User: The target is an acyl carrier protein from Coriobacteriia: MFESVKDILEHYTEYEVREDSSLMGDLRLSSFDLAAIVAEFEDRFSITVDDRDIVNLVTVQDVIDYLEKKTR

The starting binder is an antibody Fv: VH: EVQLVQSGAEVKKPGSSVKVSCKASGGRFGLDVYSWVRQAPGQGLEWMGGYVPVFGGTNYAQKFQGRVTITADESTSTAYMELSSLRSEDTAVYYCARLLLGPPKTPRSSGGALDYWGQGTLVTVSS VL: DIQMTQSPSSLSASVGDRVTITCRASQSISSYLNWYQQKPGKAPKLLIYDASTLQSGVPSRFSGSGSGTDFTLTISSLQPEDFATYYCQQGLGFPLTFGQGTKLEIK

Predicted structure:
Amino acid sequence: MFESVKDILEHYTEYEVREDSSLMGDLRLSSFDLAAIVAEFEDRFSITVDDRDIVNLVTVQDVIDYLEKKTR
Amino acid sequence: EVQLVQSGAEVKKPGSSVKVSCKASGGRFGLDVYSWVRQAPGQGLEWMGGYVPVFGGTNYAQKFQGRVTITADESTSTAYMELSSLRSEDTAVYYCARLLLGPPKTPRSSGGALDYWGQGTLVTVSS
Amino acid sequence: DIQMTQSPSSLSASVGDRVTITCRASQSISSYLNWYQQKPGKAPKLLIYDASTLQSGVPSRFSGSGSGTDFTLTISSLQPEDFATYYCQQGLGFPLTFGQGTKLEIK
Repeated sequence: MFESVKDILEHYTEYEVREDSSLMGDLRLSSFDLAAIVAEFEDRFSITVDDRDIVNLVTVQDVIDYLEKKTR
Repeated sequence: EVQLVQSGAEVKKPGSSVKVSCKASGGRFGLDVYSWVRQAPGQGLEWMGGYVPVFGGTNYAQKFQGRVTITADESTSTAYMELSSLRSEDTAVYYCARLLLGPPKTPRSSGGALDYWGQGTLVTVSS
Repeated sequence: DIQMTQSPSSLSASVGDRVTITCRASQSISSYLNWYQQKPGKAPKLLIYDASTLQSGVPSRFSGSGSGTDFTLTISSLQPEDFATYYCQQGLGFPLTFGQGTKLEIK
């Protein structure tokens, strides 16, 4: 899961993607980047992201945990 | 499929403000990205800015920075564009459009295509 | 800002003609180039995105090509409903910018 998430995120950030990286802080992703990233994850993993869950997704690990929950 | 329905035409005096609404249906409003584009009579298309409702993020073209405010109301699935300090040069048709974002070629590139458009709202600024 | 220049500004053509419209970007935009059709009194309609991908519901007589700075919209056999103004737009970055438009008129 981490490698799949990292593969997508590397297109949006020049900073190193680690499991503990914060999306907006360490990776410096903008709101527009995040909207595009959500669309890519939905397509890649055949899932629907709930808008209400977004507030809980701060780090790369949070994204991994969310995707694992949504894909089981 | 997304449908965008805009508020009706308006006539405004110089120095006043206008707020145009854009009601969306058929999509996921909070995670969709909305742009506003204007077209003066006989002229081309000019992008004004965009907004991401769920994240609250904005990007305004520098020409409009300080005069334009783009907002949204998720409970009504409605985006808004407000333009202040109106001048006669602001006479135009104002369109809302959904911005379809693709993966960037570089980390700081997040443009896209405008795949669904509202019908347009004519705003006339005259004394 | 990335400037977009279309050529020609206008053209006249007959039904059945092959029509070519070009668009040049002031810097490389890779394949992030979109084409729109606009009829008088109507909103623009997306025809082609990512230089060559047809939007759903767009007739196959429309095609797009190019990458980098030079792009082409082609209509293989012009139909009466194709008389409109066509705009290119770069989708690489903000601010989004449009070409000045190409008006296609019936001869």

Where does it sit?

Model: On a largely helical, acidic surface. Binder residues are marked HC (heavy chain) or LC (light chain) and numbered sequentially along each chain; unmarked residues are the target's. Target F32 is surrounded by HC V33, V52, N59 and L101 and by LC F94. HC L31, V54 and F55 gather around target I54, HC R28 pairs with target E42, and the HC CDR3 loop reaches target Y12 to E14.

All structures and outcomes here come from computation, not experiment. Each trial builds on the reference, the best design so far, and its swaps are kept only if it ranks higher.

User: Does HC L31K/G50D/R108I gain or lose affinity relative to the starting reference?

Model: It is predicted to lose affinity. The reference has HC L31 against target V38, D51 and I54, HC G50 grazing F32, and HC R108 in a salt bridge with E14. Isoleucine cannot keep that bridge, but the variant's placement is too uncertain to assign blame.

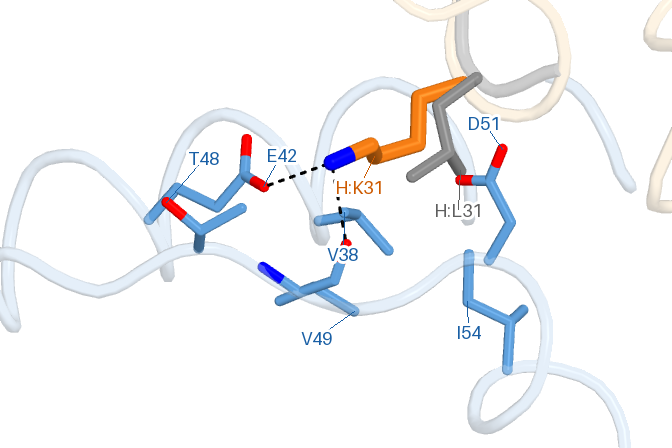
HC L31K near target V38, E42, D51 and I54, with the old side chain gray, the new one orange and target residues blue. In every panel, a dashed line is a polar contact in that particular model; the text goes by what most predictions agree on, which may be fewer bonds.

User: Does HC G30N/G50E/N59Q affect binding?

Model: It seems to: predicted binding weakens greatly. HC G30 lightly touches target D51 in the reference, while HC G50 and N59 border F32. No reliable arrangement emerges for the variant, though crowding around F32 is plausible.

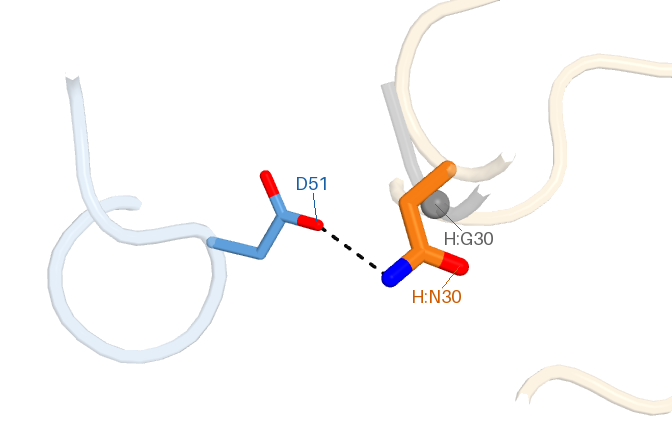
HC G30N beside target D51.

User: How should HC N59T/R108Y rank against the reference?

Model: About level in the predictions, so the reference stays. HC T59 keeps the contact with target F32. HC Y108 trades the E14 salt bridge for packing along Y12, T13 and E14 and a backbone hydrogen bond with H11, while HC P107 lets go of T13 and E14. The bridge appears replaceable.

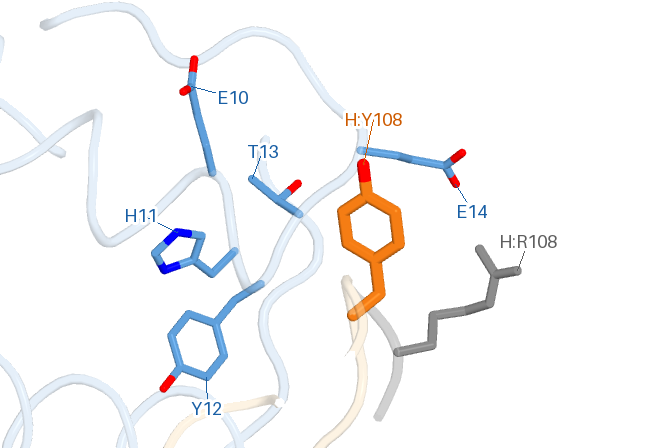
HC R108Y beside target E10 to E14.

User: Does HC L31A/HC G50I/LC F94Y raise, lower or preserve binding?

Model: It lowers predicted binding sharply. Alanine removes most of the HC side chain that meets target V38, D51 and I54, and the other swaps add bulk beside F32. Either could hurt, but the new contacts cannot be determined.

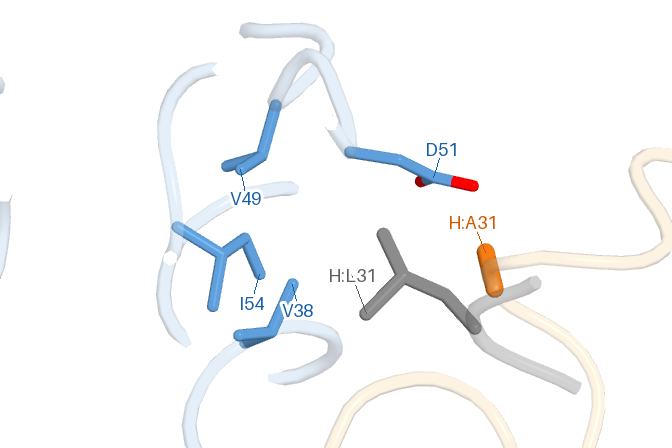
HC L31A, laid onto the earlier design's pose, near target V38, V49, D51 and I54.

User: If we make HC L31H/G50F/P107E, do we lose affinity?

Model: Yes, predicted affinity falls, and the binding geometry is uncertain. Rings replace HC L31 near target I54 and HC G50 near F32. HC P107 lies along target Y12 to E14, where a glutamate might be repelled by E14.

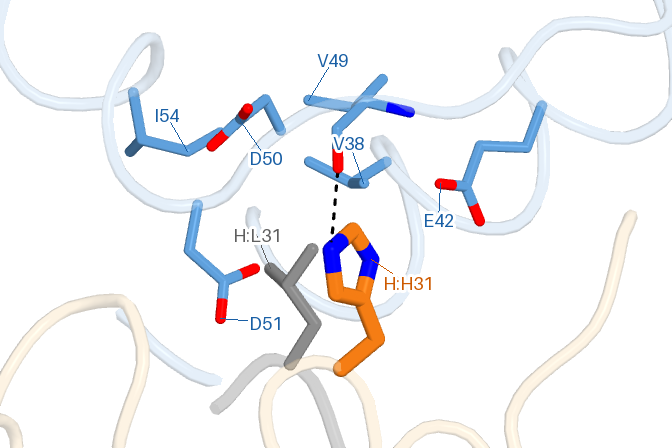
HC L31H near target V38, E42, D51 and I54.

User: Is binding better after HC G50Q/F55L, or not?

Model: It is predicted to be much worse, with no dependable placement. HC F55 covers target S31, L34, A35 and I54, and leucine offers less surface. Glutamine also puts a long side chain at HC 50, next to target F32.

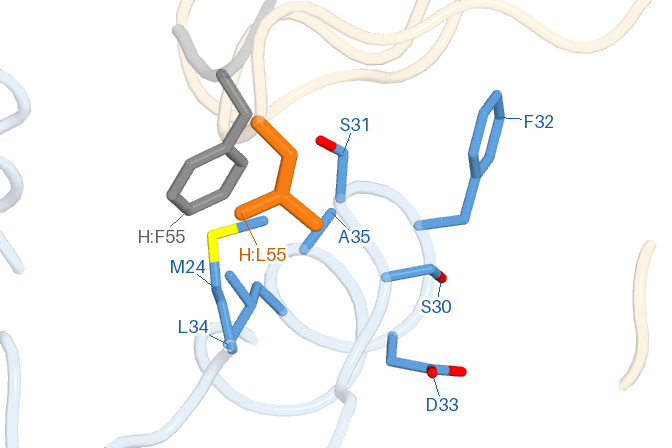
HC F55L, laid onto the earlier design's pose, near target S31, F32, L34 and A35.

User: Does HC G50T/HC G57D/LC F94L gain or lose affinity?

Model: It loses predicted affinity. All three original residues border target F32, and HC G57 also brushes S31; where their replacements sit is unclear. Every HC G50 replacement so far, whether charged, polar or hydrophobic, accompanies a loss. That suggests room only for glycine, although none is tested alone.

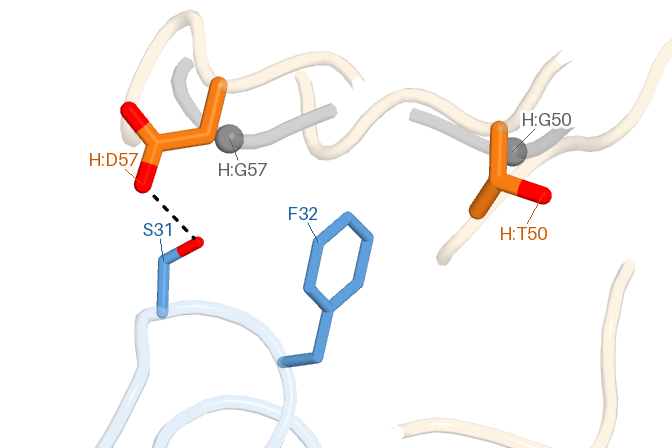
HC G57D and G50T near target S31 and F32.

User: Does HC G30S/S110I affect binding?

Model: It seems to: predicted binding improves, and this becomes the reference. Where glycine only grazes target D51, HC S30 rests against it and forms a hydrogen bond, as suits a hydroxyl beside a carboxylate. HC I110 exchanges serine's hydrogen bond to D33 for light contact with Y12, F32, D33 and A36. HC L31 loses V38. The new D51 bond is an appealing explanation, but neither swap is isolated.

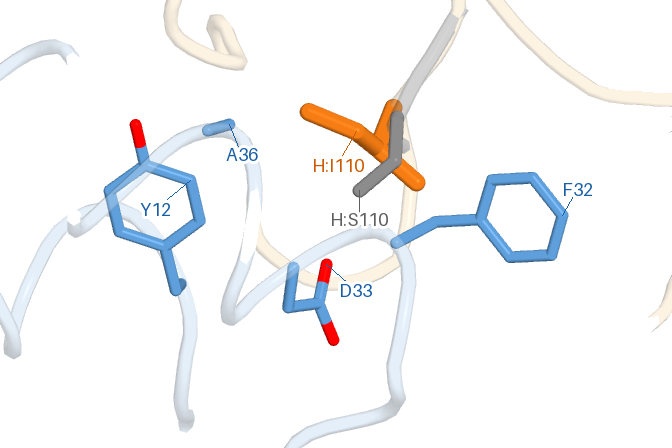
HC S110I among target Y12, F32, D33 and A36.

User: How should HC L31R/F55Y/G102L rank?

Model: Above the reference in the predictions, so it is carried forward. HC R31 keeps leucine's packing against target D51 and I54, adding salt bridges to E42 and D51 and a hydrogen bond to the V49 backbone. Its long, positively charged side chain suits this acidic pocket. HC Y55 retains S31, L34 and I54, and HC 102 makes no lasting contact before or after.

Elsewhere, HC L101 gains target A35, HC P103 gains E40 and HC I110 settles against F32. HC S30 packs less against D51, and acidic HC E74 is no longer close to that like charge.

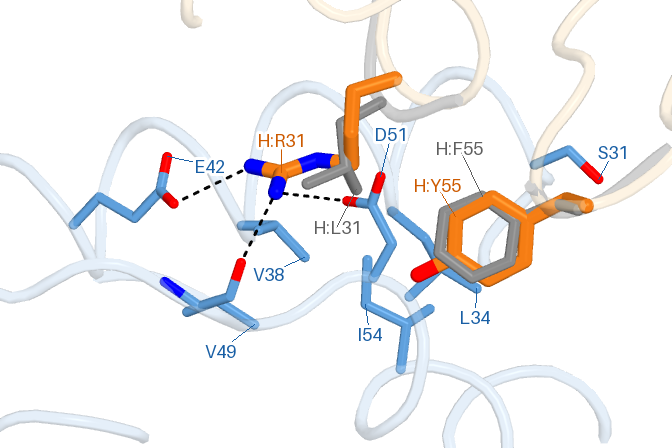
HC L31R and F55Y with target S31, L34, E42, V49, D51 and I54.

User: Does HC Y55S/LC F94L raise, lower or preserve binding?

Model: It lowers it greatly in the model. HC S55 hydrogen-bonds to target S31 but gives up the ring's packing against S31, L34 and I54. LC L94 still meets F32. HC P103 loses E40 and HC I110 loses Y12, while HC R108 pairs with E14. The new polar contacts apparently cannot replace the lost hydrophobic ones.

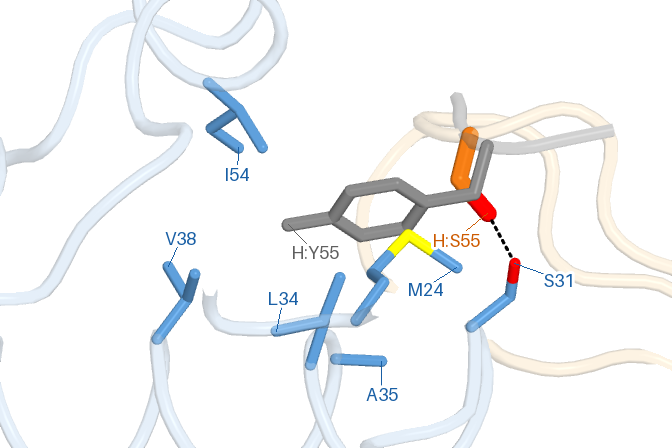
HC Y55S near target S31, L34 and I54.

User: If we make HC G57Q/S109M, do we lose affinity?

Model: Yes, predicted affinity falls steeply. HC Q57 turns glycine's light touch on target S31 into packing and a hydrogen bond, HC M109 loses serine's faint contact with D33, and HC R108 rests against E14. These contacts don't explain the drop. Glycine may allow a backbone shape that the CDR2 loop needs.

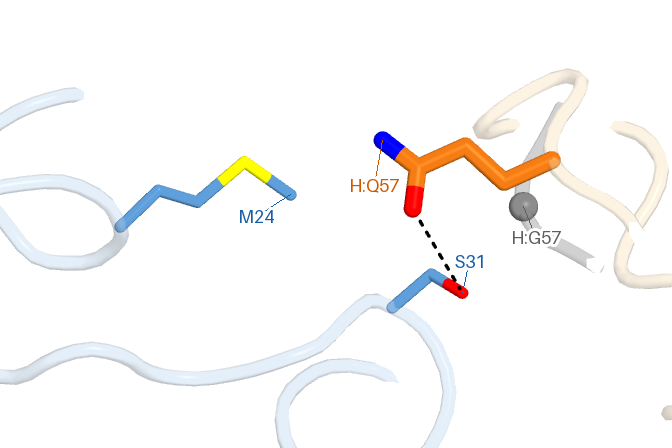
HC G57Q near target M24 and S31.

User: Is binding better after HC S30W/R31K/G57L, or not?

Model: It is expected to be far worse. HC W30 lies against target V49 and D51 but loses serine's hydrogen bond, and HC L57 presses against S31. HC K31 only skims A35 and E42, without arginine's salt bridges, backbone bond or packing. Positive charge alone may be insufficient here, since lysine lacks arginine's broad hydrogen-bonding tip.

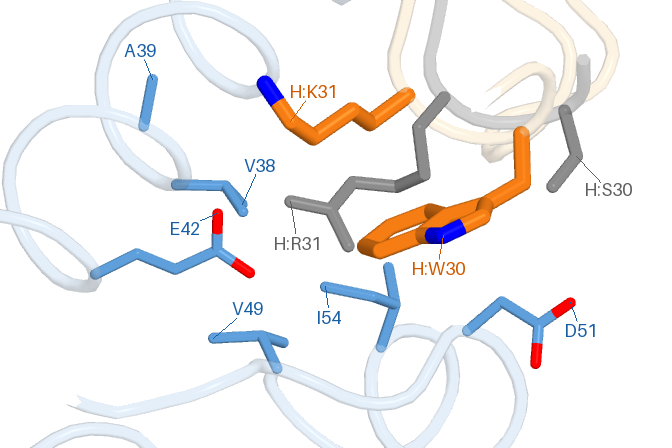
HC R31K and S30W near target E42, V49, D51 and I54.

User: Does HC Y34F/HC L100R/LC G93S gain or lose affinity?

Model: Neither, by prediction, and the reference stays. None of these positions holds a steady contact with the target before or after, which fits the outcome. HC R31 picks up target V38 without evident benefit.

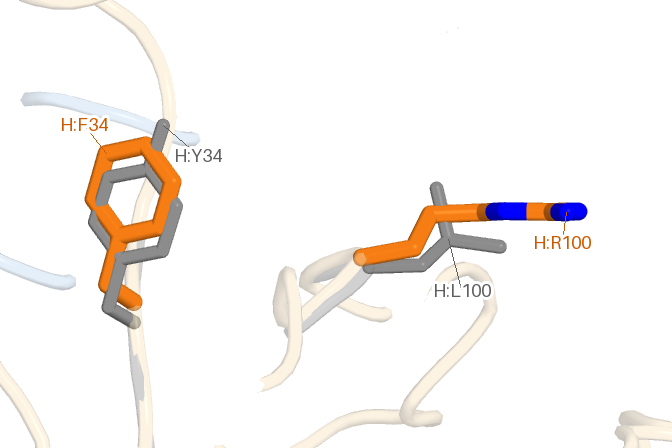
HC Y34F and L100R, with no target residue close enough to draw.

User: Does HC Y51F/Y55R/T106D affect binding?

Model: It seems to: modelled binding weakens greatly. HC R55 keeps target L34, reaches M24 and hydrogen-bonds to the I54 and L57 backbones, but loses the ring's packing against S31 and I54. HC F51 still grazes F32, while HC D106 loses a faint H11 contact. Other contacts shift both ways, with HC R31 packing less against D51 and HC L101 leaving A35. Again, hydrogen bonds seem a poor substitute for a ring at HC 55.

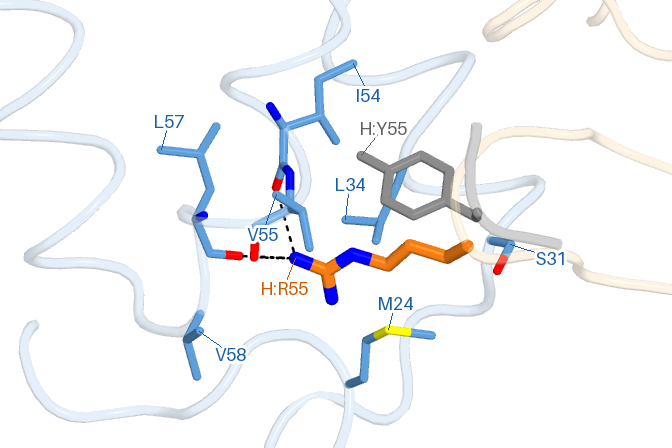
HC Y55R near target M24, S31, L34, I54 and L57.

User: How should HC L101I/LC F94V rank?

Model: Far below the reference in predicted binding. HC I101 keeps target A36 but trades A35 for F32, which HC L99 also meets. LC V94 scarcely reaches F32, where phenylalanine sits snugly. Both swaps stay hydrophobic, so size and shape probably matter here.

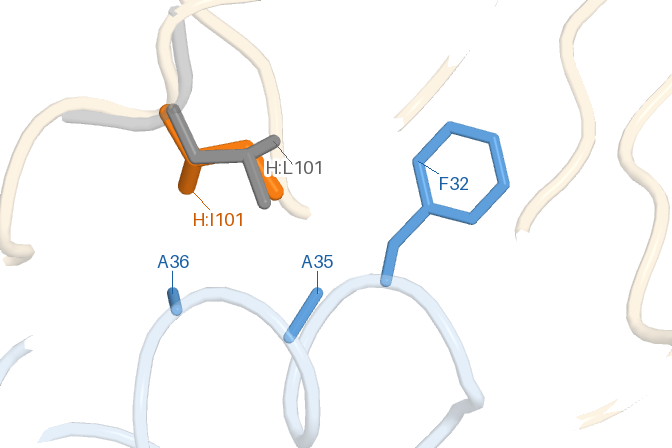
HC L101I near target F32, A35 and A36.

User: Does HC V33D/Y55D/L101I raise, lower or preserve binding?

Model: It lowers predicted binding severely, leaving no trustworthy arrangement. In the reference, HC V33 meets target F32, HC Y55 covers S31, L34 and I54, and HC L101 meets A35 and A36. Burying two carboxylates against hydrophobic patches on an acidic protein is probably costly.

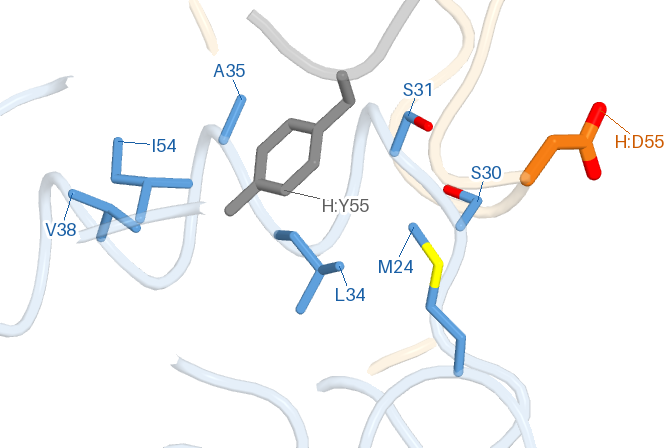
HC Y55D, laid onto the earlier design's pose, near target S31, L34 and I54.

User: If we make HC R31L/T106K/P107K, do we lose affinity?

Model: Yes, computed affinity falls. HC L31 still lies against target D51 and I54, but the salt bridges and V49 bond vanish, and HC E74 is again near D51. HC K106 brushes H11 as threonine does, while HC K107 trades T13 and E14 for E10. Small gains at HC S30 and R108 don't compensate. This supports arginine at HC 31 without isolating it.

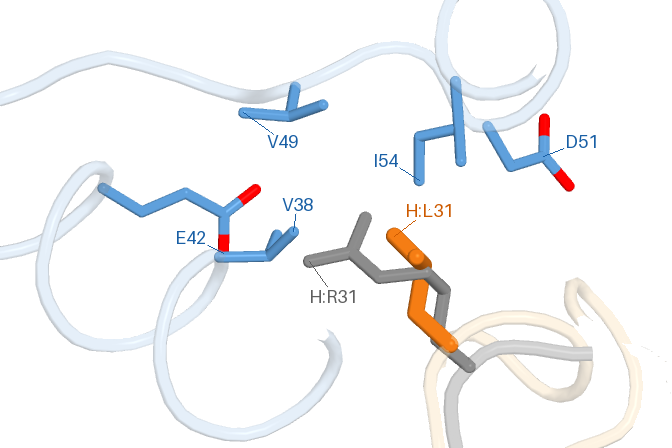
HC R31L near target V38, E42, V49, D51 and I54.

User: Is binding better after HC Y34F/HC P53V/LC L92Y, or not?

Model: Better, yes, in the prediction, and it becomes the reference. None of these positions steadily touches the target before or after. HC L99 gains target F32 and HC I110 loses Y12, which hardly explains the improvement; loop shape may be responsible. HC Y34F also appears in a level trial, hinting that the other swaps matter.

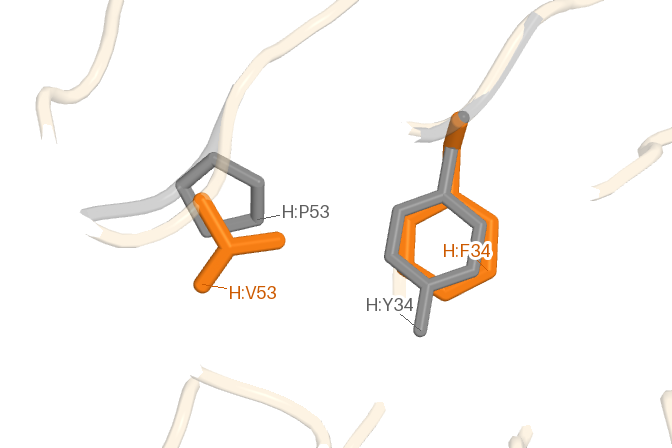
HC Y34F and P53V, with no target residue close enough to draw.

User: Which design is best overall?

Model: This one, with HC G30S/L31R/Y34F/P53V/F55Y/G102L/S110I and LC L92Y. It is predicted to bind far better than the start, with a confidently modelled interface.

Its sequence is: VH: EVQLVQSGAEVKKPGSSVKVSCKASGGRFSRDVFSWVRQAPGQGLEWMGGYVVVYGGTNYAQKFQGRVTITADESTSTAYMELSSLRSEDTAVYYCARLLLLPPKTPRSIGGALDYWGQGTLVTVSS VL: DIQMTQSPSSLSASVGDRVTITCRASQSISSYLNWYQQKPGKAPKLLIYDASTLQSGVPSRFSGSGSGTDFTLTISSLQPEDFATYYCQQGYGFPLTFGQGTKLEIK

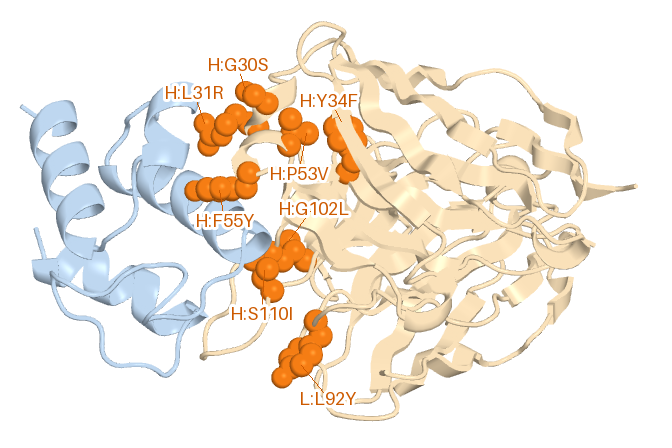
The whole final complex, with the target pale blue, the binder pale orange and side chains differing from the start as orange spheres.

User: What does this target want from a binder?

Model: The predictions favor a close hydrophobic fit around target F32, supplied by HC V33, V52, L99, L101 and I110 and by LC F94, with HC L101 also covering A35 and A36. They favor an aromatic ring at HC 55 over target S31, L34 and I54. At the acidic pocket, they favor arginine at HC 31, bridging target E42 and D51, beside a small hydrogen-bond donor at HC 30. HC P104 and P107 cover target H11 to E14, where a salt bridge appears optional.

They disfavor replacing HC G50 or G57, shrinking the rings at HC 55 or LC 94, putting acids against the hydrophobic patches, and trading packing for extra hydrogen bonds. Because every trial combines swaps, each of these preferences remains an inference.